# Mutating a minibinder against CbiX

The target is the cobalamin biosynthesis protein CbiX from Nitrosomonadales.

Target sequence: MASAIILFAHGARDPEWARPFHGILARLQQILPDTPVMVAYLECVQPTLADAVTQLAEEGTTSITLIPMFLARGGHLKEDLPKRLDLIRQQHPELNFNISPAIGEVDAILQNLADWVYQEHQRNKKPA

Starting binder: NKFSKAAKVQIKQAFYWMGNILKYYKEDKSKAKSEEDYKKIYNKYSSLMREAIEFLKGIIESQ

Backbone model:
């Protein structure tokens, strides 16, 4: 079984918006050097989800872990992603897709964010 | 050939990133109205492109 990871993000015109996702890619490359990892975007920038899946399939991937990189549930998770996945599954019936919860739905991630916010608040309370 | 499957994917990701930067650099440049706008746009996108190039170099050097 050849597995790969797709980080699925909204995308934005401002290229700086993509910077955190490339930071995550670089870190994943260090801990999973033999696992292909891609970022794919809903809007504005390349690659699209469909393009990323096609490229991974061409490289021999048979199983994809799809991570929705969204803090909030909205129309994108409820409507856009299922529609795109339906089309992609039709085009790639041999692929197995494992859809994780969105990062905003993961308790461990929320706890880490809260911890960081707490620490940042404590730093700003200290006298100069 | 000399790159693993994972590295080939990461190289392609770097080229996607560079392509996105160039696309929006050209778009923003076409809307610039002053010399100051041109300089700000160039500085922003050249900094982003440098980051993408360093990401690509890191992949190549790790092979």
């Amino acid at each position: 079984m050849a597995s790969a990871i797709i980080l699925f993000a909204h995308g934005a015109r401002d290229p700086e918006w993509a910077r955190p996702f490339h930071g995550i890619l670089a870190r994943l490359q260090q801990i999973l050097p033999d696992t292909p990892v891609m970022v794919a975007y809903l809007e504005c920038v390349q690659p699209t989800l469909a393009d990323a899946v096609t490229q991974l399939a061409e490289e021999g991937t048979t199983s994809i872990t799809l991570i929705p990189m969204f803090l909030a549930r909205g129309g994108h998770l409820k409507e856009d992603l299922p529609k795109r996945l339906d089309l992609i599954r039709q085009q790639h019936p041999e692929l197995n897709f494992n859809i994780s919860p969105a990062i905003g739905e993961v308790d461990a991630i929320l706890q880490n964010l809260a911890d960081w916010v707490y620490q940042e608040h404590q730093r700003n309370k200290k006298p100069a | 050939n000399k790159f693993s499957k994972a590295a080939k994917v990461q190289i392609k990701q770097a080229f996607y990133w560079m392509g996105n930067i160039l696309k929006y650099y050209k778009e923003d440049k076409s809307k610039a109205k002053s010399e100051e706008d041109y300089k700000k746009i160039y500085n922003k996108y050249s900094s982003l492109m440098r980051e993408a190039i360093e990401f690509l170099k890191g992949i190549i050097e790790s092979q």

All structures and binding outcomes here are computer predictions, not measurements.

## Round 1: V9->Y/L48->F

From what the model says, V9->Y/L48->F likely has no effect on binding, so the starting design remains the reference, the best design so far. On binder helix 1, V9 sits against a hydrophobic patch formed by the target's P36, M38 and L56. Tyrosine keeps those contacts and adds a hydrogen bond to target E59, but binder A6 loses its hold on target D34, T35 and P36, which may offset the gain. On helix 2, F48 meets target P15 and E16 just as leucine does.

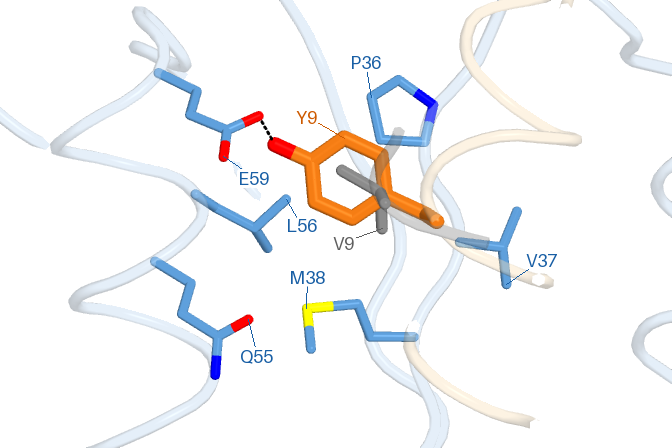
V9->Y, with the old side chain in gray, the new one in orange, and target residues including P36, M38, L56 and E59 in blue. Throughout, dashed lines are the polar contacts of just the one model drawn; the text goes by what most predictions agree on, which may be fewer bonds.

## Round 2: K8->R/Y16->W

The K8->R/Y16->W variant is predicted to be a stronger binder than the reference. On helix 1, K8 only grazes target Q55 and E59, whereas arginine lies against E59 and forms a salt bridge. Two turns along, tryptophan keeps the tyrosine's contacts with target M38, Q46 and P47, and its larger ring also reaches Q55. Either change could be responsible, and both are carried into the new reference.

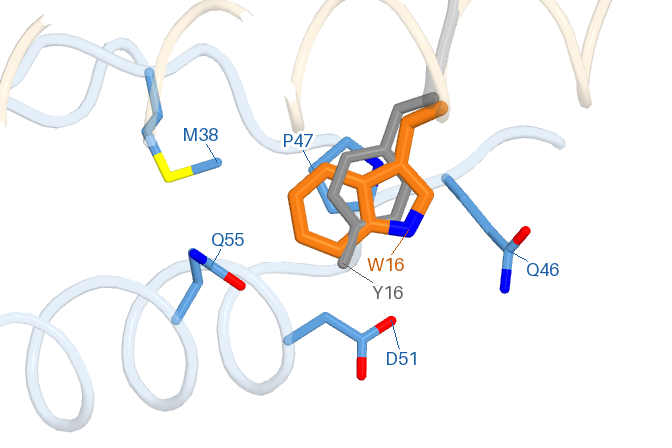
Y16->W beside target M38, Q46, P47, D51 and Q55.

## Round 3: R8->A

When R8->A is introduced into the reference, predicted binding declines. Alanine is short and uncharged, so the salt bridge to target E59 disappears and little contact remains. With no other change at the interface, this suggests that the charge pair is useful, though it does not tell us how much of the previous gain comes from arginine. R8 stays.

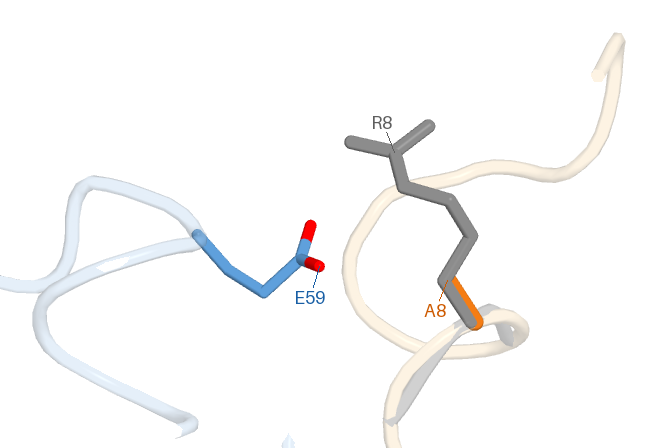
R8->A opposite target E59.

## Round 4: Q10->R

All told, the Q10->R variant is expected to bind no differently, and it is not kept. Binder Q10 rests against target Q29 and hydrogen bonds to the backbone of V37. Arginine keeps the Q29 contact but bonds instead to the target backbone at L32, P33 and T35. This looks like an even trade of polar interactions, perhaps because a long, charged side chain is costly to immobilize and strip of water.

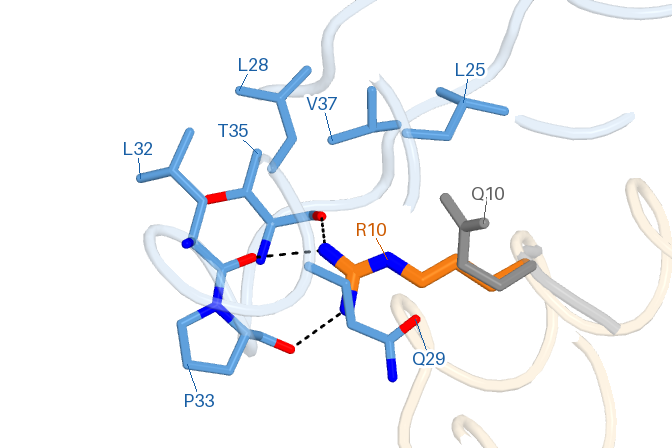
Q10->R near target Q29, L32, P33, T35 and V37.

## Round 5: A6->E/I21->P

According to the model, A6->E/I21->P likely diminishes binding a great deal, and the pair is dropped. Glutamate touches the same target loop as alanine, at D34, T35 and P36, but brings a negative charge near D34. Binder I21 has only a glancing contact with target P15 to lose, yet proline lacks the backbone NH that a helix needs and may distort helix 1. The loss of contact between binder Y24 and target P15 fits that idea, although neither mutation is tested alone.

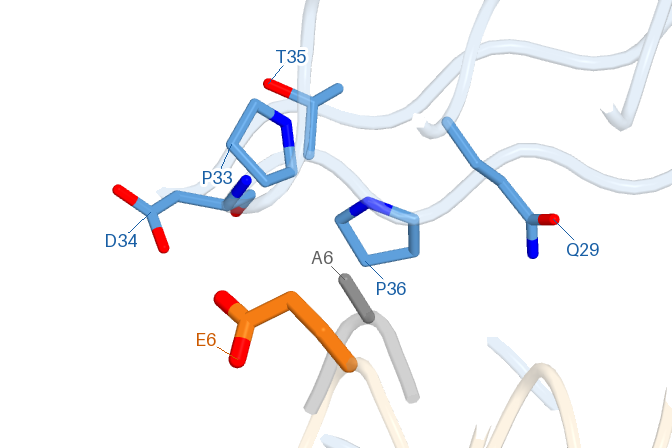
A6->E beside target P33, D34, T35 and P36.

## Round 6: N20->R/K44->H

The N20->R/K44->H variant is modelled as a far weaker binder than the reference, which stands. On helix 1, N20 hydrogen bonds to the backbone of target Q46. Arginine reaches for the backbone of target A12 instead, and binder Y24 loses its bond to the backbone of target C44. On helix 2, histidine replaces the salt bridge to target D14 with a hydrogen bond. A disturbed fit along the target's C44 to Q46 loop, the lost charge pair, or both may outweigh the new contacts that binder W17 makes.

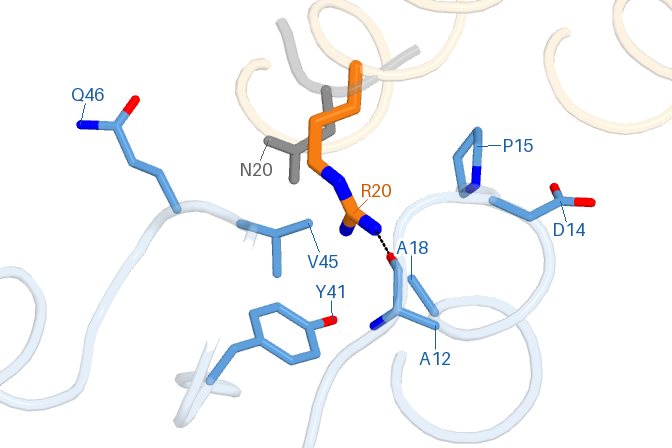
N20->R among target A12, P15, V45 and Q46.

## Round 7: K12->R/W16->L

With K12->R/W16->L in the reference, computed binding declines, so neither is retained. Binder R12 keeps the contact with target Q55 and adds a salt bridge to E59. Leucine, however, reaches only target P47, giving up M38, Q46 and Q55. The likeliest reading is that this surface needs a broad ring, and another charge pair cannot make up for its removal.

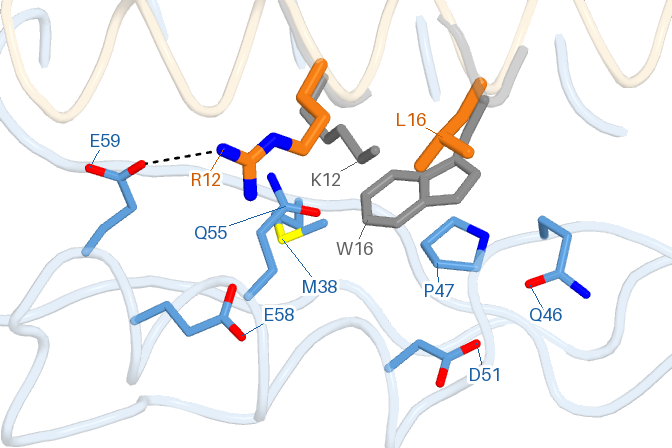
K12->R/W16->L with target M38, Q46, P47, Q55 and E59.

## Round 8: Q13->R/D28->E

Overall, the Q13->R/D28->E variant is predicted to bind far more weakly and is discarded. The model cannot place it reliably on the target, so only the old contacts offer clues. Binder Q13 nestles among target H22, L25, M38 and V39, bonding to the V39 backbone, and this largely nonpolar site may tolerate a charge poorly. Binder D28 pairs with the target's R13. Glutamate preserves that charge and seems the milder change, but cannot be ruled out.

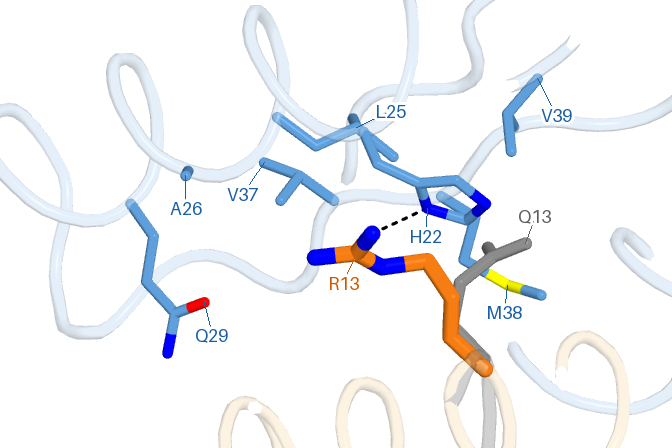
Q13->R with target H22, L25, M38 and V39.

## Round 9: L48->Y

The model suggests that L48->Y leaves binding about where it is, so leucine stays. Tyrosine retains the helix 2 contacts with target P15 and E16, reaches R19, and hydrogen bonds to D14 and E16. Meanwhile, binder Y24 loses contact with target P15, and binder K44 with target E16. The larger side chain may be gaining at its neighbors' expense.

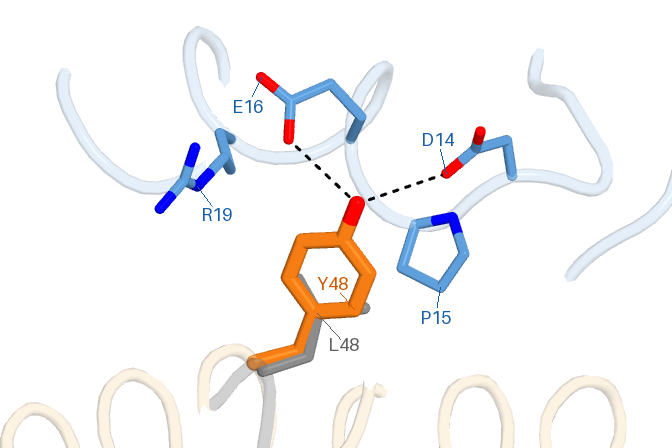
L48->Y against target D14, P15, E16 and R19.

## Round 10: Y24->F/E51->Y

The Y24->F/E51->Y variant is a weaker binder than the reference in the prediction, and is set aside. Phenylalanine still lies against target R13 and P15, but has no hydroxyl to bond with the C44 backbone. On helix 2, Y51 stays beside target R19 but cannot form glutamate's salt bridge. Each mutation preserves contact while removing a specific polar interaction, and either loss could explain the result.

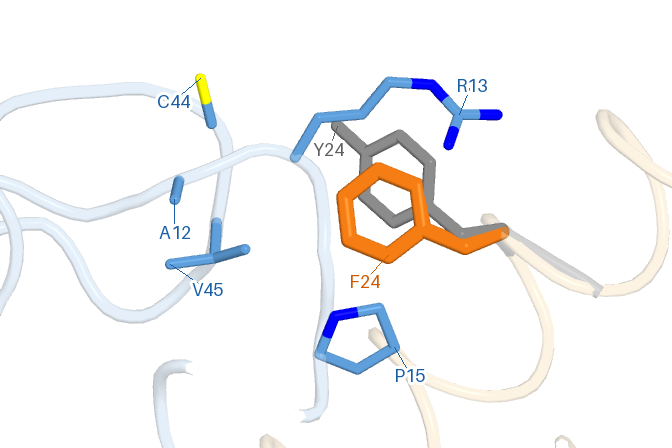
Y24->F near target R13, P15, C44 and V45.

## Round 11: F55->Y

When F55->Y goes into the reference, modelled binding holds steady. Late in helix 2, F55 leans on target L25 and A26, while tyrosine instead contacts Q29 and hydrogen bonds to it. Exchanging nonpolar contact for a polar one appears to break even here, and the reference keeps F55.

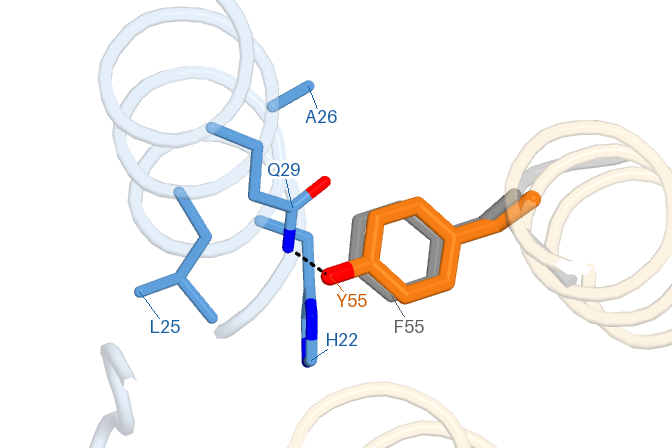
F55->Y alongside target L25, A26 and Q29.

## Round 12: Q13->Y

All told, the Q13->Y variant is predicted to bind the target more strongly. Tyrosine gives up glutamine's hydrogen bond to the target V39 backbone but keeps the contacts with H22, L25, M38 and V39. It also reaches target Y41 and P47, and hydrogen bonds to H22 and Y41.

The ring probably fills the nonpolar site better while its hydroxyl finds polar partners, without the charge that arginine brings in round 8. The gain comes even though binder D28 loses its salt bridge to target R13. As the only mutation, Q13->Y earns the credit and joins R8 and W16 in the new reference.

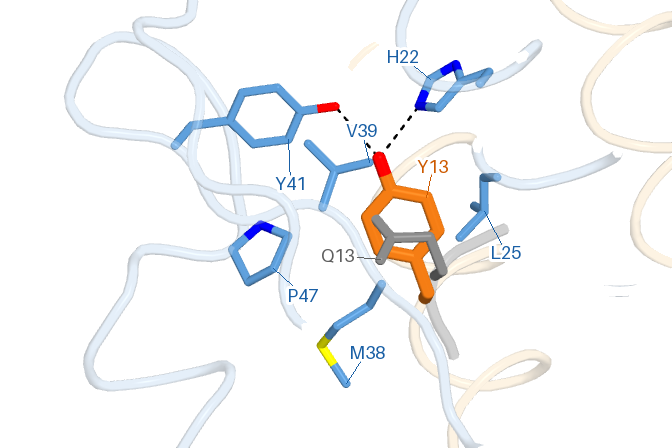
Q13->Y among target H22, L25, M38, V39, Y41 and P47.

## Round 13: Q10->R/W17->Y

Going by the model, Q10->R/W17->Y likely has no effect on binding, and the reference is unchanged. Binder Q10 now hydrogen bonds to target Q29, and arginine keeps that bond while adding others to the L32 and T35 backbone. In the middle of helix 1, Y17 preserves tryptophan's contact with target H22 and bonds to the P15 backbone. One aromatic ring seems able to stand in for the other.

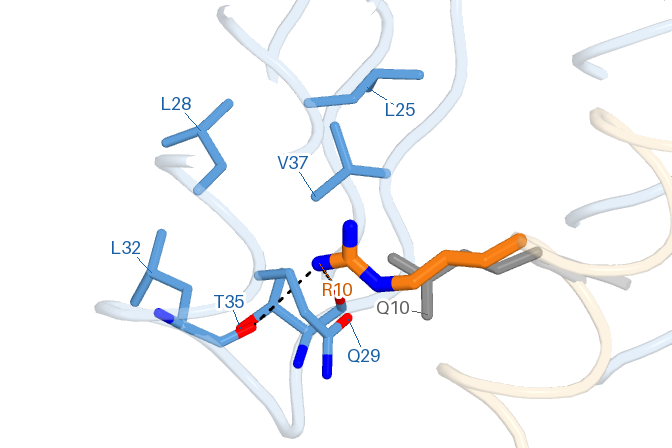
Q10->R with target Q29, L32, T35 and V37.

## Round 14: Q10->R

On its own, Q10->R gives a variant no different from the reference in predicted binding, and is not adopted. Arginine again keeps target Q29 and bonds to the backbone of L32 and T35, while binder F55 loses contact with Q29. Set beside round 13, this implies that W17->Y is also roughly neutral.

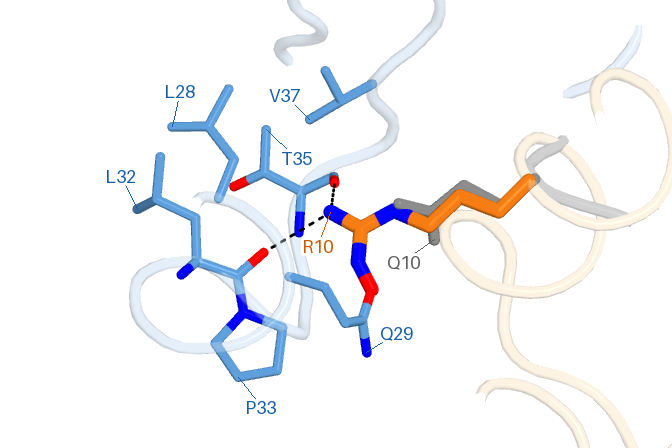
Q10->R beside target Q29, L32, P33 and T35.

## Round 15: W17->D/F55->Y

Once W17->D/F55->Y is introduced, computed binding declines, so the reference stays. Aspartate scarcely reaches target H22, which tryptophan lies against. Binder Y55 keeps target L25 but loses Q29. Since F55->Y alone is neutral in an earlier reference, the missing ring at binder position 17 is the more plausible cause.

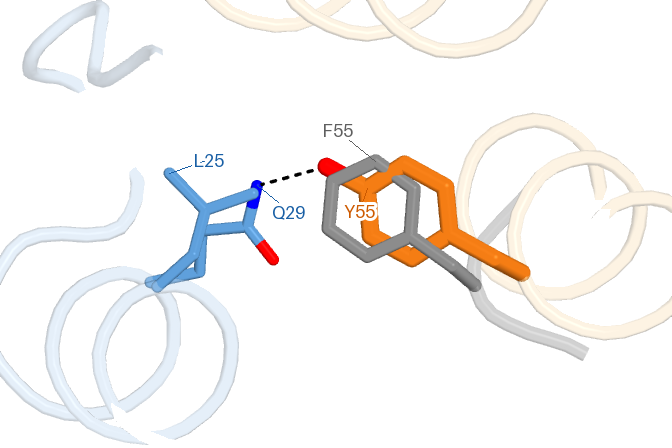
F55->Y next to target L25 and Q29.

## Round 16: Y13->T/W17->N

Taken together, Y13->T/W17->N is expected to make binding far weaker, and it is rejected. Threonine merely brushes the site that tyrosine fills, losing the hydrogen bonds to target H22 and Y41 and the close fit against L25, M38, V39 and P47. Binder N17 still touches target H22. The emptied site probably accounts for much of the drop, though the smaller side chain at position 17 may contribute.

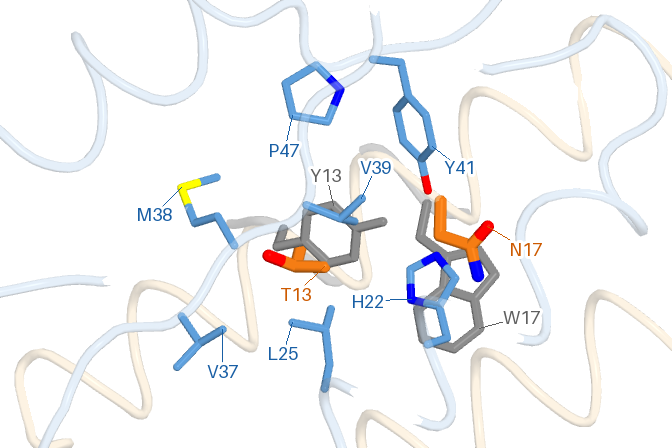
Y13->T/W17->N with target H22, L25, M38, V39, Y41 and P47.

## Round 17: Q10->R/S62->A

The model indicates that Q10->R/S62->A likely makes no difference to binding, and neither is kept. Arginine adds its familiar bonds to the backbone of target L32 and T35, and binder F55 again loses target Q29. At the end of helix 2, S62 has no consistent target partner and alanine only skims Q29, so there is apparently little to gain or lose.

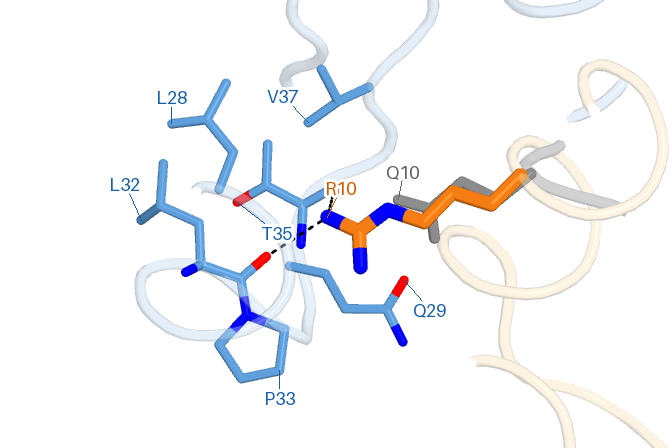
Q10->R near target L28, Q29, L32 and T35.

## Round 18: Q10->R/L22->I

The Q10->R/L22->I variant matches the reference in modelled binding and does not replace it. Arginine trades the hydrogen bond to target Q29 for bonds to the backbone of L32, P33 and T35. Neither leucine nor isoleucine at binder position 22 makes lasting contact with the target, which may be why this conservative swap is tolerated.

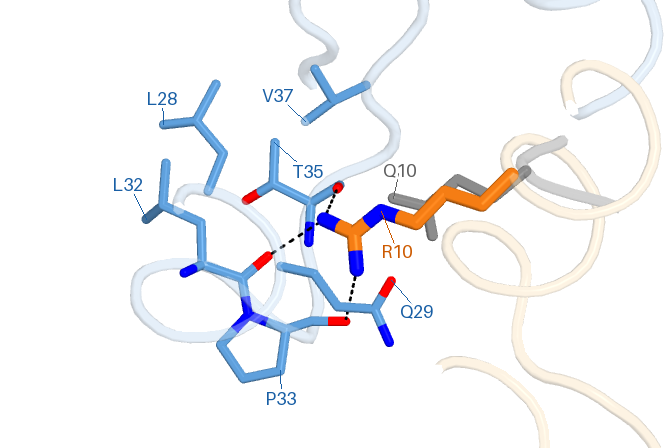
Q10->R with target Q29, L32, P33 and T35.

## Round 19: R8->P/K12->E

When R8->P/K12->E is introduced, predicted binding falls sharply, and the reference stands. No dependable bound arrangement emerges, so the explanation rests on the old contacts. Proline removes the arginine that pairs with target E59 and may disrupt helix 1. Binder K12 lies against target Q55, and reversing its charge could repel nearby E59.

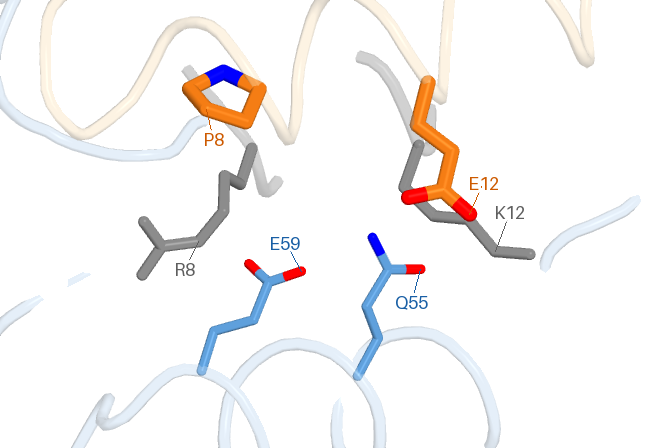
R8->P/K12->E with target Q55 and E59.

## The resulting design and what CbiX wants

The best design is the round 12 variant, carrying K8->R/Q13->Y/Y16->W. It is predicted to bind far better than the starting design, with a confidently modelled interface.

Final binder: NKFSKAARVQIKYAFWWMGNILKYYKEDKSKAKSEEDYKKIYNKYSSLMREAIEFLKGIIESQ

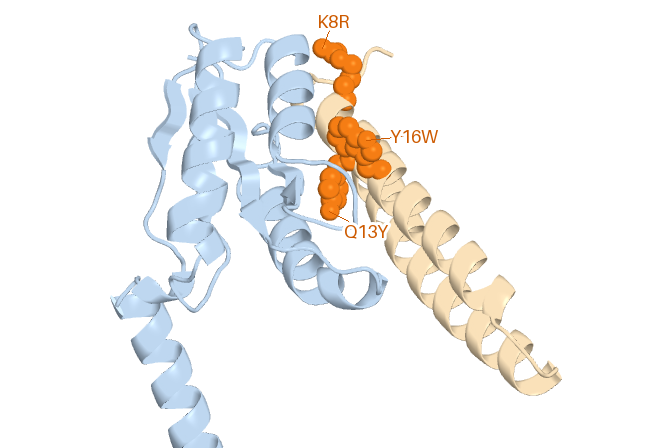
The final complex, with the target in pale blue, the binder in pale orange, and the side chains changed by K8->R/Q13->Y/Y16->W as orange spheres.

The predictions favor an interface carried mainly by helix 1 and centered on aromatic side chains. The clearest preference is tyrosine at binder position 13, filling the site around target L25, M38 and V39 while bonding to H22 and Y41. Paired mutations also point to a broad ring at position 16, over target M38, Q46 and P47, and to tryptophan or tyrosine at 17, against target H22.

Around that center, the model favors matched polar partners, most directly arginine at binder position 8 opposite target E59. With less certainty, it supports keeping binder N20 and Y24 for their bonds to the backbone of target Q46 and C44, and binder K44 and E51 for their salt bridges to target D14 and R19.

Extra hydrogen bonds from binder positions 9, 10, 48 and 55 bring no predicted gain in the variants tried. The weaker variants, mostly double mutants, argue against proline within helix 1, arginine or a small residue at 13, small nonaromatic residues at 16 and 17, and new negative charges near target D34 or E59.